# Nanobody design against phosphoribosyl-ATP pyrophosphatase

The target is phosphoribosyl-ATP pyrophosphatase from a Planctomycetales bacterium.

Target sequence: MNESLQVLRRLANVIDQRYRQRPPDSYTTLLFNSGPENIVAKFSEEAAELVEAAREEKGPQGAGRAERVRDEAADVLFHLLVLLRDAQVPLDDVCQELVRREGQSGLTPPPPSDPS

Starting nanobody, numbered sequentially along the chain: QVQLVESGGGSAQPGGSLRLSCAVSGSISGFTMLGWFRQAPGKQRELVARILADGSITNYADSVKGRFTISRDNGWNTVYLQSNSLKPEDSAVYYCNVNNDRNSFAPSEHYWGQGTQVTVSS

Here is the predicted structure of the unmutated complex.
């Protein structure tokens, strides 16, 4: 795997600090102060931008479009982490759910049953 | 490089209105916040109002809520501050600001105009 995936954990930690400290010059603070309906709306908007970028990547030219999809995906990941923090859902809980699903796919053995 | 030019300052009577404008030139992107700050003599510069470049979220200082409205044109080339119900304590130099604070990892980049004076007679 690679160390670059750990940046998501670092970003989640920074977002948690912004949630707690609310520094006045931070975009993240602006989002948290705007409330959950605005956070959800902003996530939906960023997701729509990613969808539009992905649809453009089906054209005959690939240069530049991959960069747009990459950039929009990074924006979506950021806003997802903000939404998760506002909803009080740790990123690790989401990852553990994916681990649970992986164990059910047949690619890895199911985890042992929890003893009493 | 971002350049900012304020206009629309001047004198007003208490209860009056002024509309400040800020022409924004240069390249901005991402989670850019556009805003107005003010500084009265002997005081620290304080935030008045802030708006995301896409217009989706605004934020106001408590001292101006309900009296001031920040807005922008469709291209974010101009940011406005409609200042209603002016009070003598609103007298200050008003500065336009661009704050480019991308996703918490990128350094904040602040750009400031030269300021425009607002004077509300007492």
């Amino acid at each position: 795997m690679n160390e670059s995936l750990q940046v998501l954990r670092r970003l989640a930690n920074v977002i948690d600090q912004r949630y707690r400290q609310r520094p006045p010059d931070s975009y993240t603070t602006l989002l948290f102060n705007s409330g959950p309906e605005n956070i959800v709306a902003k996530f939906s908007e960023e997701a729509a931008e990613l969808v539009e970028a992905a649809r453009e990547e089906k054209g005959p030219q690939g240069a530049g479009r991959a960069e747009r999809v990459r950039d929009e995906a990074a924006d979506v990941l950021f806003h997802l982490l903000v939404l998760l923090r506002d909803a009080q859902v740790p990123l690790d809980d989401v990852c553990q759910e994916l681990v649970r699903r992986e164990g059910q796919s047949g690619l890895t053995p199911p985890p042992p049953s929890d003893p009493s | 490089q971002v350049q900012l030019v304020e206009s629309g300052g001047g004198s007003a009577q208490p209860g009056g209105s002024l509309r400040l404008s800020c022409a924004v030139s240069g390249s901005i992107s991402g989670f850019t916040m556009l805003g107005w700050f003010r500084q009265a003599p002997g005081k620290q510069r304080e935030l008045v109002a802030r708006i995301l470049a896409d217009g989706s979220i605004t934020n106001y200082a408590d001292s101006v809520k309900g009296r001031f409205t920040i807005s922008r044109d469709n291209g974010w080339n101009t940011v406005y501050l409609q200042s209603n119900s002016l009070k003598p304590e609103d007298s200050a130099v008003y500065y336009c600001n661009v704050n480019n604070d991308r996703n918490s990892f990128a350094p904040s980049e602040h750009y400031w105009g030269q300021g425009t004076q607002v004077t509300v007679s007492s």

All structures and outcomes here come from computational prediction, and no binding was measured.

Round 1. G30R replaces a CDR1 glycine that has no steady contact with the target. The mutation is predicted to stabilize the complex and is carried forward. Arg30 makes no steady contact either, but its surroundings change. The nanobody's Thr32 and Arg102 now pack on target Tyr27, and its Ser56 hydrogen-bonds to target Lys42, while its Phe31 leaves target Tyr27 and His79. The benefit may be indirect, since replacing glycine restricts a loop's backbone.

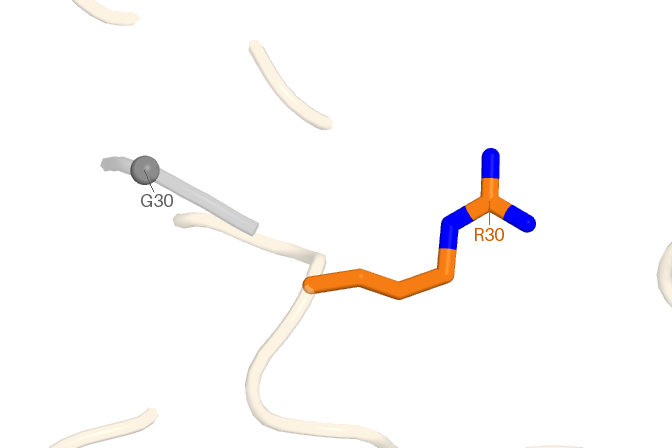
G30R, with the old binder laid onto the new pose and no target residue near enough to draw; close-ups show the old side chain in gray, the new in orange and target residues in blue. These views use one predicted model apiece and draw its polar contacts as dashes; only those that persist from model to model count as bonds in the text.

Round 2. L52F changes a CDR2 leucine that packs on Tyr27 and Leu30, both on a target helix. The prediction is a strongly destabilized complex, so Leu52 stays. Phe52 reaches the same residues, but the nanobody's Ile57 loses target Leu30, and its Thr32 and Arg102 lose Tyr27. The rigid ring probably fits this patch less well than leucine. New salt bridges from Arg30 to target Glu46, Glu72 and Asp75 do not compensate.

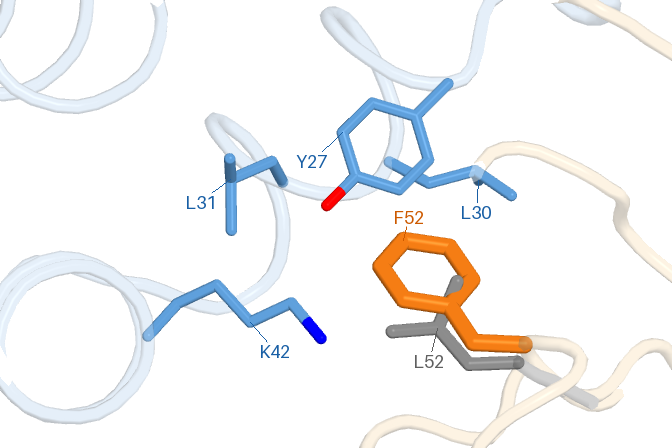
L52F beside target Tyr27, Leu30, Leu31 and Lys42.

Round 3. S56G removes the CDR2 hydroxyl that hydrogen-bonds to target Lys42. Predicted stability is essentially unchanged, and the mutation is not kept. Gly56 has no steady target contact, while the nanobody's Leu47 gains packing on target Pro24 and its Asn59 bonds to the backbone of target Leu30. The serine's hydrogen bond appears dispensable, or at least easily offset.

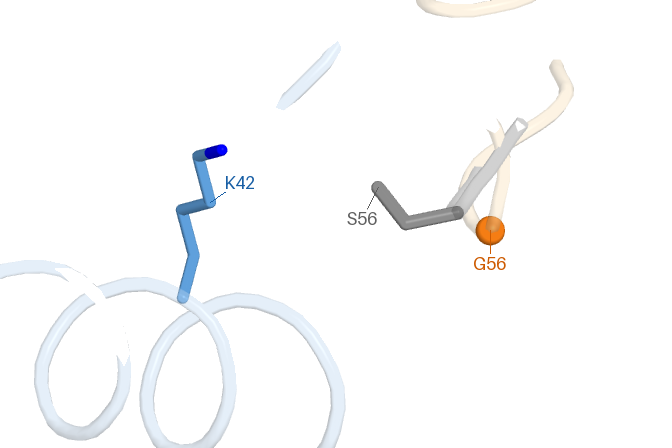
S56G next to target Lys42.

Round 4. S56L puts a larger, nonpolar side chain in place of the same Lys42-bonding serine. This is predicted to destabilize the complex, and the serine remains. Leu56 only grazes target Glu45. Because glycine is tolerated, the lost hydrogen bond is unlikely to be the whole explanation. More likely, a bulky hydrophobic group is poorly suited to a spot beside charged residues.

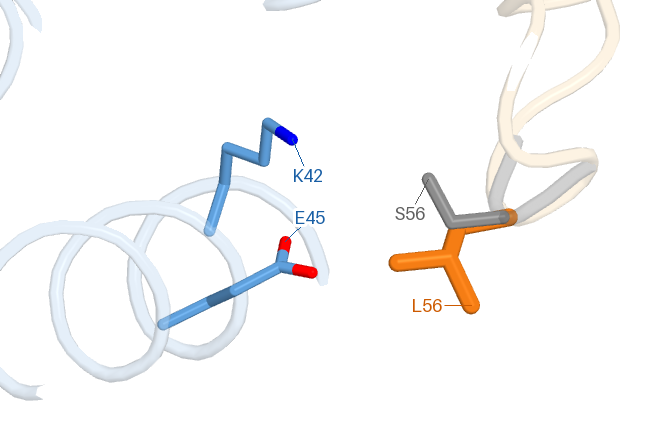
S56L with target Lys42 and Glu45.

Round 5. N99R alters a CDR3 asparagine that hydrogen-bonds to the backbone of Asp25, in a target loop. A large destabilization is predicted, and the mutation is dropped. Arg99 keeps the backbone bond and adds packing and a salt bridge with Asp25. Elsewhere, Thr32 loses target Tyr27 and Arg102 loses a salt bridge to target Glu46. The local contacts do not explain the result, though accommodating the long side chain may disturb neighboring loops.

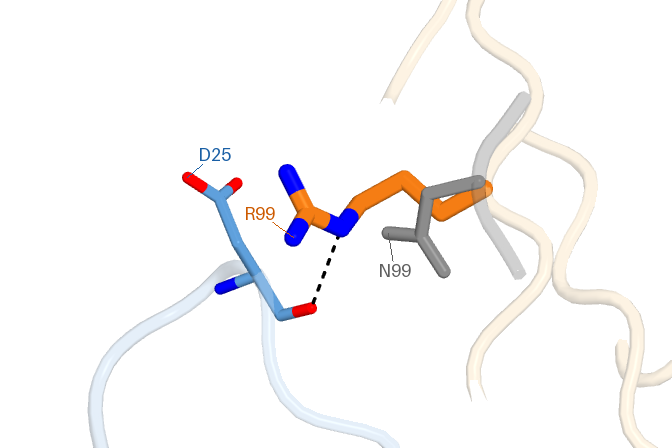
N99R at target Asp25.

Round 6. I57Y replaces a CDR2 isoleucine that rests on target Leu30, Ser34 and Asn38. The complex is predicted to be strongly destabilized, so Ile57 is retained. Tyr57 still meets Leu30 and Ser34, but the pose shifts. The nanobody's Arg50 and Leu52 come off Leu30, and its Thr32 comes off Tyr27. The aromatic ring seems unable to take isoleucine's place without unsettling the packing around it.

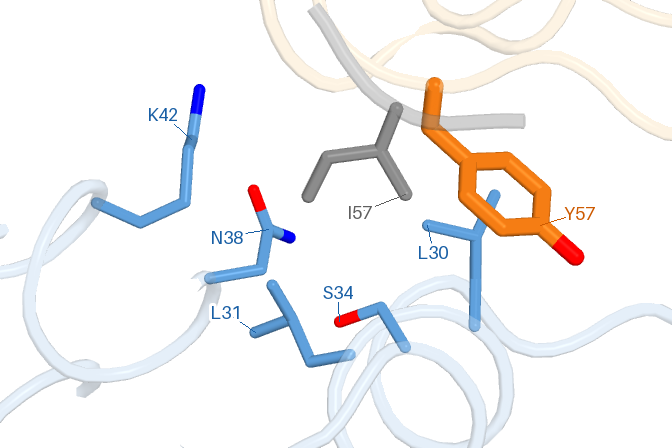
I57Y among target Leu30, Leu31, Ser34, Asn38 and Lys42.

Round 7. L52K introduces a positive charge where the nanobody's leucine packs on target Tyr27 and Leu30. It is predicted to destabilize the complex severely and is set aside. The variant cannot be placed on the target with confidence, so its contacts are unknown. A plausible cause is the cost of bringing a charge against a nonpolar patch, close to the like-charged target Lys42.

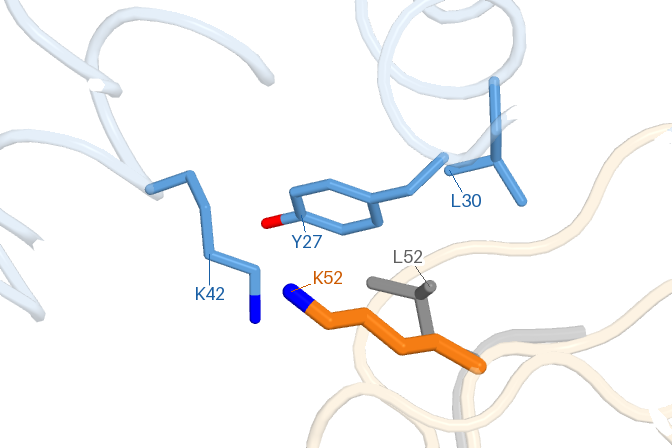
L52K laid onto the earlier design's pose, with target Tyr27, Leu30 and Lys42.

Round 8. T32V swaps a hydroxyl for a methyl group on the CDR1 threonine that packs on target Tyr27. The modelled complex is destabilized, and Thr32 stays. Val32 has no steady target contact, and the nanobody's Asn59 and Arg102 lose their packing on target Leu30 and Tyr27, respectively. Threonine and valine are nearly the same shape, so the hydroxyl may help to position the loop.

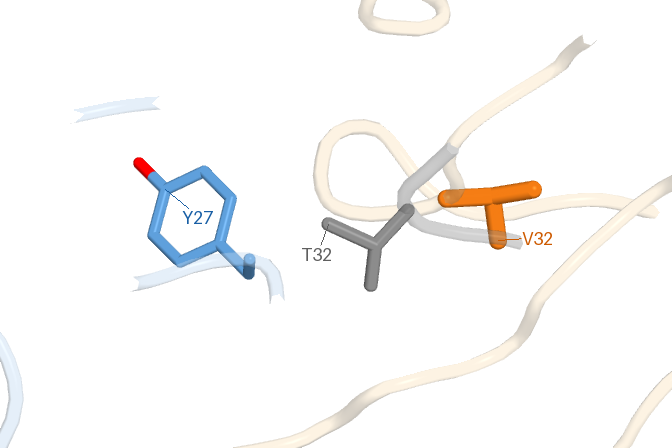
T32V near target Tyr27.

Round 9. L52D places a short acidic side chain at the CDR2 position that packs on target Tyr27 and Leu30. This mutation is predicted to destabilize the complex, and the best design so far keeps its leucine. Asp52 forms a salt bridge with target Lys42 but gives up the leucine's packing. That charge pairing may be why aspartate costs less than lysine or phenylalanine. Together, the variants suggest that the patch needs both leucine's nonpolar character and its shape.

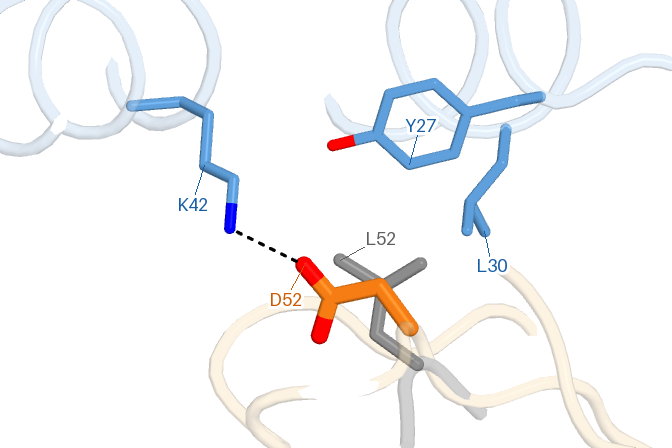
L52D alongside target Tyr27, Leu30 and Lys42.

Round 10. S104N enlarges a CDR3 serine that hydrogen-bonds to target Thr28. It is predicted to leave stability about the same and is not adopted. Asn104 preserves the hydrogen bond and adds packing on target Val14. There seems to be room for a larger residue, but a polar amide may gain little from touching a hydrophobic surface.

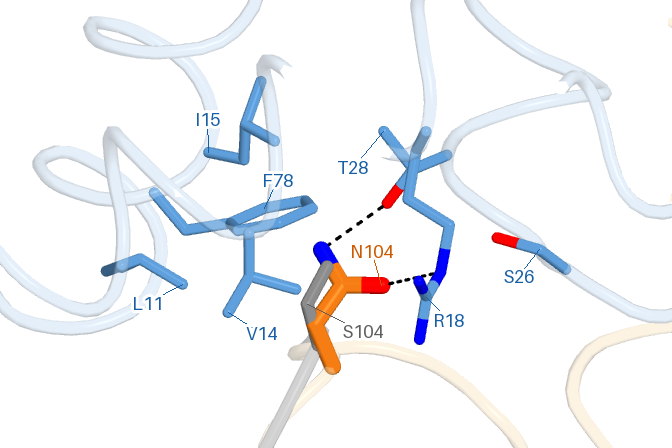
S104N with target Leu11, Val14, Ile15, Arg18, Ser26, Thr28 and Phe78.

Round 11. I57D puts a carboxylate in place of the CDR2 isoleucine lying on target Leu30, Ser34 and Asn38. The predicted effect is a large destabilization, and the mutation is discarded. Asp57 still touches Leu30 and forms a salt bridge with target Lys42, but it no longer packs on Ser34 or Asn38. The nanobody's Leu52 and Asn59 also lose Leu30. As with tyrosine, the packing around Leu30 loosens, which suggests that isoleucine supports this whole cluster.

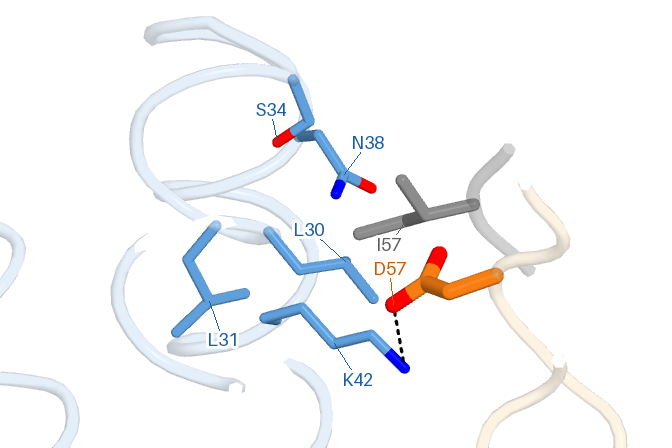
I57D facing target Leu30, Leu31, Ser34, Asn38 and Lys42.

Round 12. D101Q lengthens and neutralizes a CDR3 aspartate that hydrogen-bonds to the backbone of target Tyr27. The change is predicted to destabilize the complex, so Asp101 remains. Gln101 keeps the bond, but Thr32 and Arg102 lose Tyr27, and Arg50 loses target Leu30. Retaining the bond is evidently not enough. Aspartate's short reach or its charge may matter, as a carboxylate is well suited to the exposed backbone amides near the start of a helix.

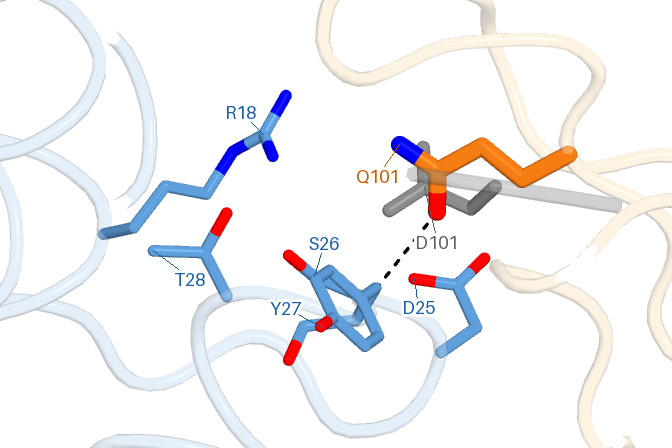
D101Q with target Arg18, Asp25, Ser26, Tyr27 and Thr28.

Round 13. S104P replaces the CDR3 serine that hydrogen-bonds to target Thr28 with proline. The prediction is a stabilized complex, and G30R+S104P becomes the best design so far. Pro104 gives up the Thr28 bond, packs on target Leu11 and Phe78, and hydrogen-bonds through its backbone to target Arg18. Meanwhile, Arg30 gains salt bridges to target Glu46, Glu72 and Asp75, and Thr32 and Arg102 leave Tyr27. Those bridges also arise in destabilized variants, so the likelier benefit is a nonpolar ring that fits the hydrophobic surface better than serine or asparagine. Proline may also stiffen CDR3.

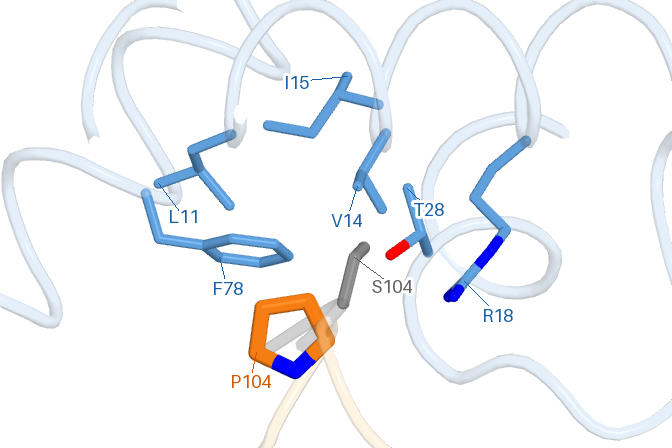
S104P amid target Leu11, Val14, Ile15, Arg18, Thr28 and Phe78.

Round 14. F31L shrinks a CDR1 phenylalanine that, in the best design so far, packs on target Tyr27, Glu46, Asp75 and His79. No appreciable change in stability is predicted, and Phe31 is kept. Leu31 only brushes target Tyr27, Lys42, Glu46 and His79, and Arg30 loses its bridge to Asp75. The ring's contacts, which vary between designs, probably contribute little.

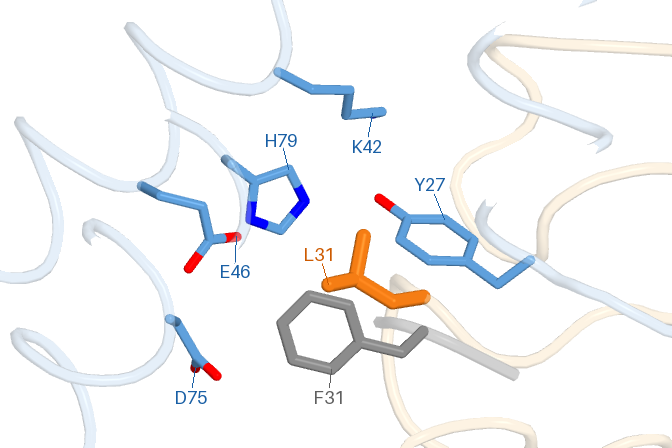
F31L near target Tyr27, Lys42, Glu46, Asp75 and His79.

Round 15. R50G removes the CDR2 arginine side chain that hydrogen-bonds to the backbone of target Pro24. This is predicted to destabilize the complex, and the arginine stays. Gly50 makes no steady contact, and no other contacts change. The simplest reading is that the bond to the target loop matters, although glycine could also loosen the nanobody's own structure.

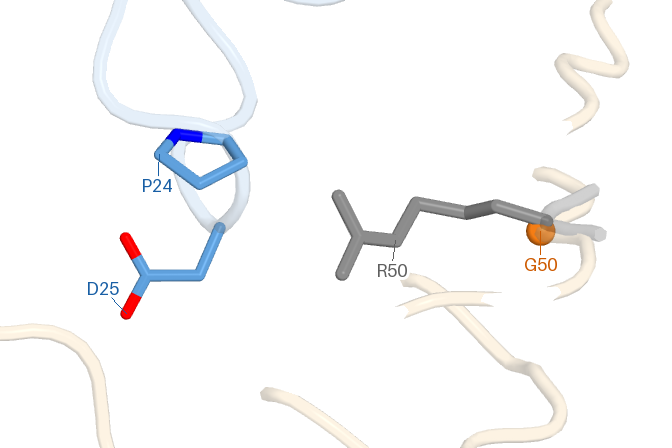
R50G beside target Pro24 and Asp25.

Round 16. D101V changes the CDR3 aspartate, which now packs on target Ser26 and Tyr27 as well as bonding to the Tyr27 backbone. Valine is predicted to destabilize the complex and is not carried forward. Val101 has no steady target contact and no side-chain hydrogen-bond acceptor, and the nanobody's Pro104 slips off target Leu11. Taken with the glutamine result, this suggests that the site favors a short, negatively charged acceptor.

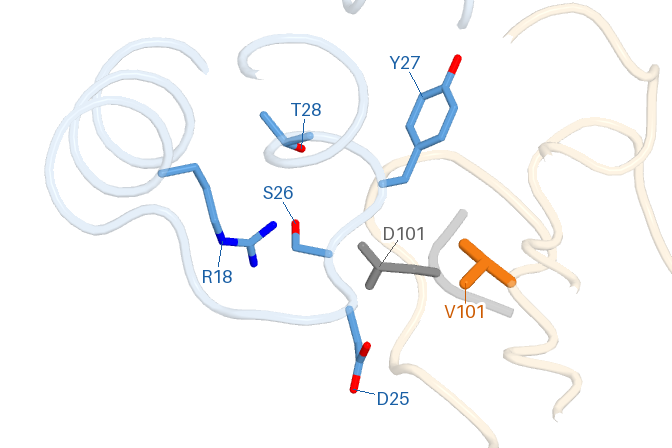
D101V at target Arg18, Asp25, Ser26, Tyr27 and Thr28.

Round 17. H110N replaces a CDR3 histidine that packs on and hydrogen-bonds to target Asp25. The mutation is predicted to stabilize the complex and is kept. Asn110 makes only light contact with Asp25, but the nanobody's Ser108 now hydrogen-bonds to it. Thr32 returns to target Tyr27, while Arg30 loses its salt bridges to target Glu46, Glu72 and Asp75. The smaller side chain may let CDR3 settle more comfortably against the target loop.

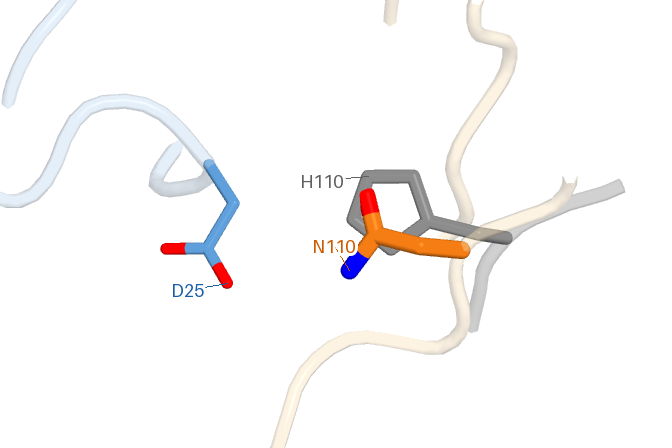
H110N next to target Asp25.

The best design overall is G30R+S104P+H110N. It has a confidently modelled interface and is predicted to form a much more stable complex than the starting nanobody.

Final sequence: QVQLVESGGGSAQPGGSLRLSCAVSGSISRFTMLGWFRQAPGKQRELVARILADGSITNYADSVKGRFTISRDNGWNTVYLQSNSLKPEDSAVYYCNVNNDRNPFAPSENYWGQGTQVTVSS

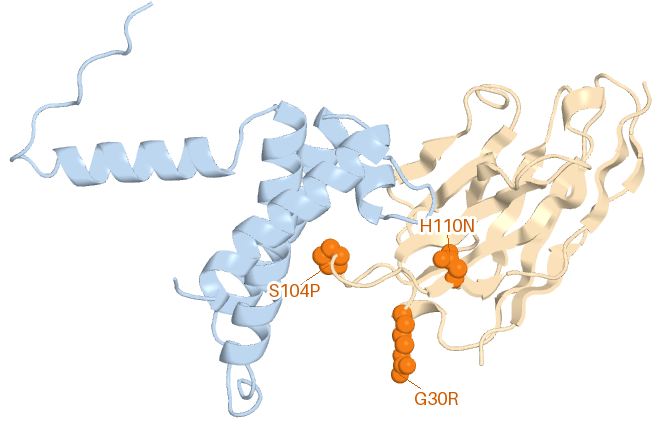
The whole final complex, with the target in pale blue, the binder in pale orange and the side chains that differ from the start as orange spheres.

On the target helix bearing Tyr27 and Leu30, the predictions favor closely fitted packing from the nanobody's Thr32, Met33, Leu52, Ile57 and Asn59. Positions 52 and 57 do best with medium-sized aliphatic side chains, and position 32 prefers threonine to valine. The hydrophobic surface around target Val7, Leu11, Val14 and Phe78 is covered by Pro104 and Phe105, with proline preferred over the polar residues tried at 104.

Along the target's Pro24 to Tyr27 stretch, the predictions favor backbone hydrogen bonds from Arg50, Asn99 and Asp101, along with asparagine rather than histidine at 110. The nanobody's Ser108 bonds to Asp25, and its framework residues Phe37 and Leu47 pack on Pro24. Target Lys42 is met by the nanobody's Asp54 and Ser56, and position 56 appears to need a small residue. Arginine is favored over glycine at 30, probably indirectly, while position 31 tolerates leucine. Met33, Phe37, Leu47, Asp54, Asn59, Phe105 and Ser108 were never varied, so their roles rest on modelled contacts alone.

The predictions argue against aromatic or charged residues at 52 and 57, a bulky hydrophobic residue at 56, arginine at 99, and replacing Arg50 or Asp101. They also argue against trading packing for salt bridges, since new charge pairs made from positions 52, 57 and 99 all come with a less stable modelled complex.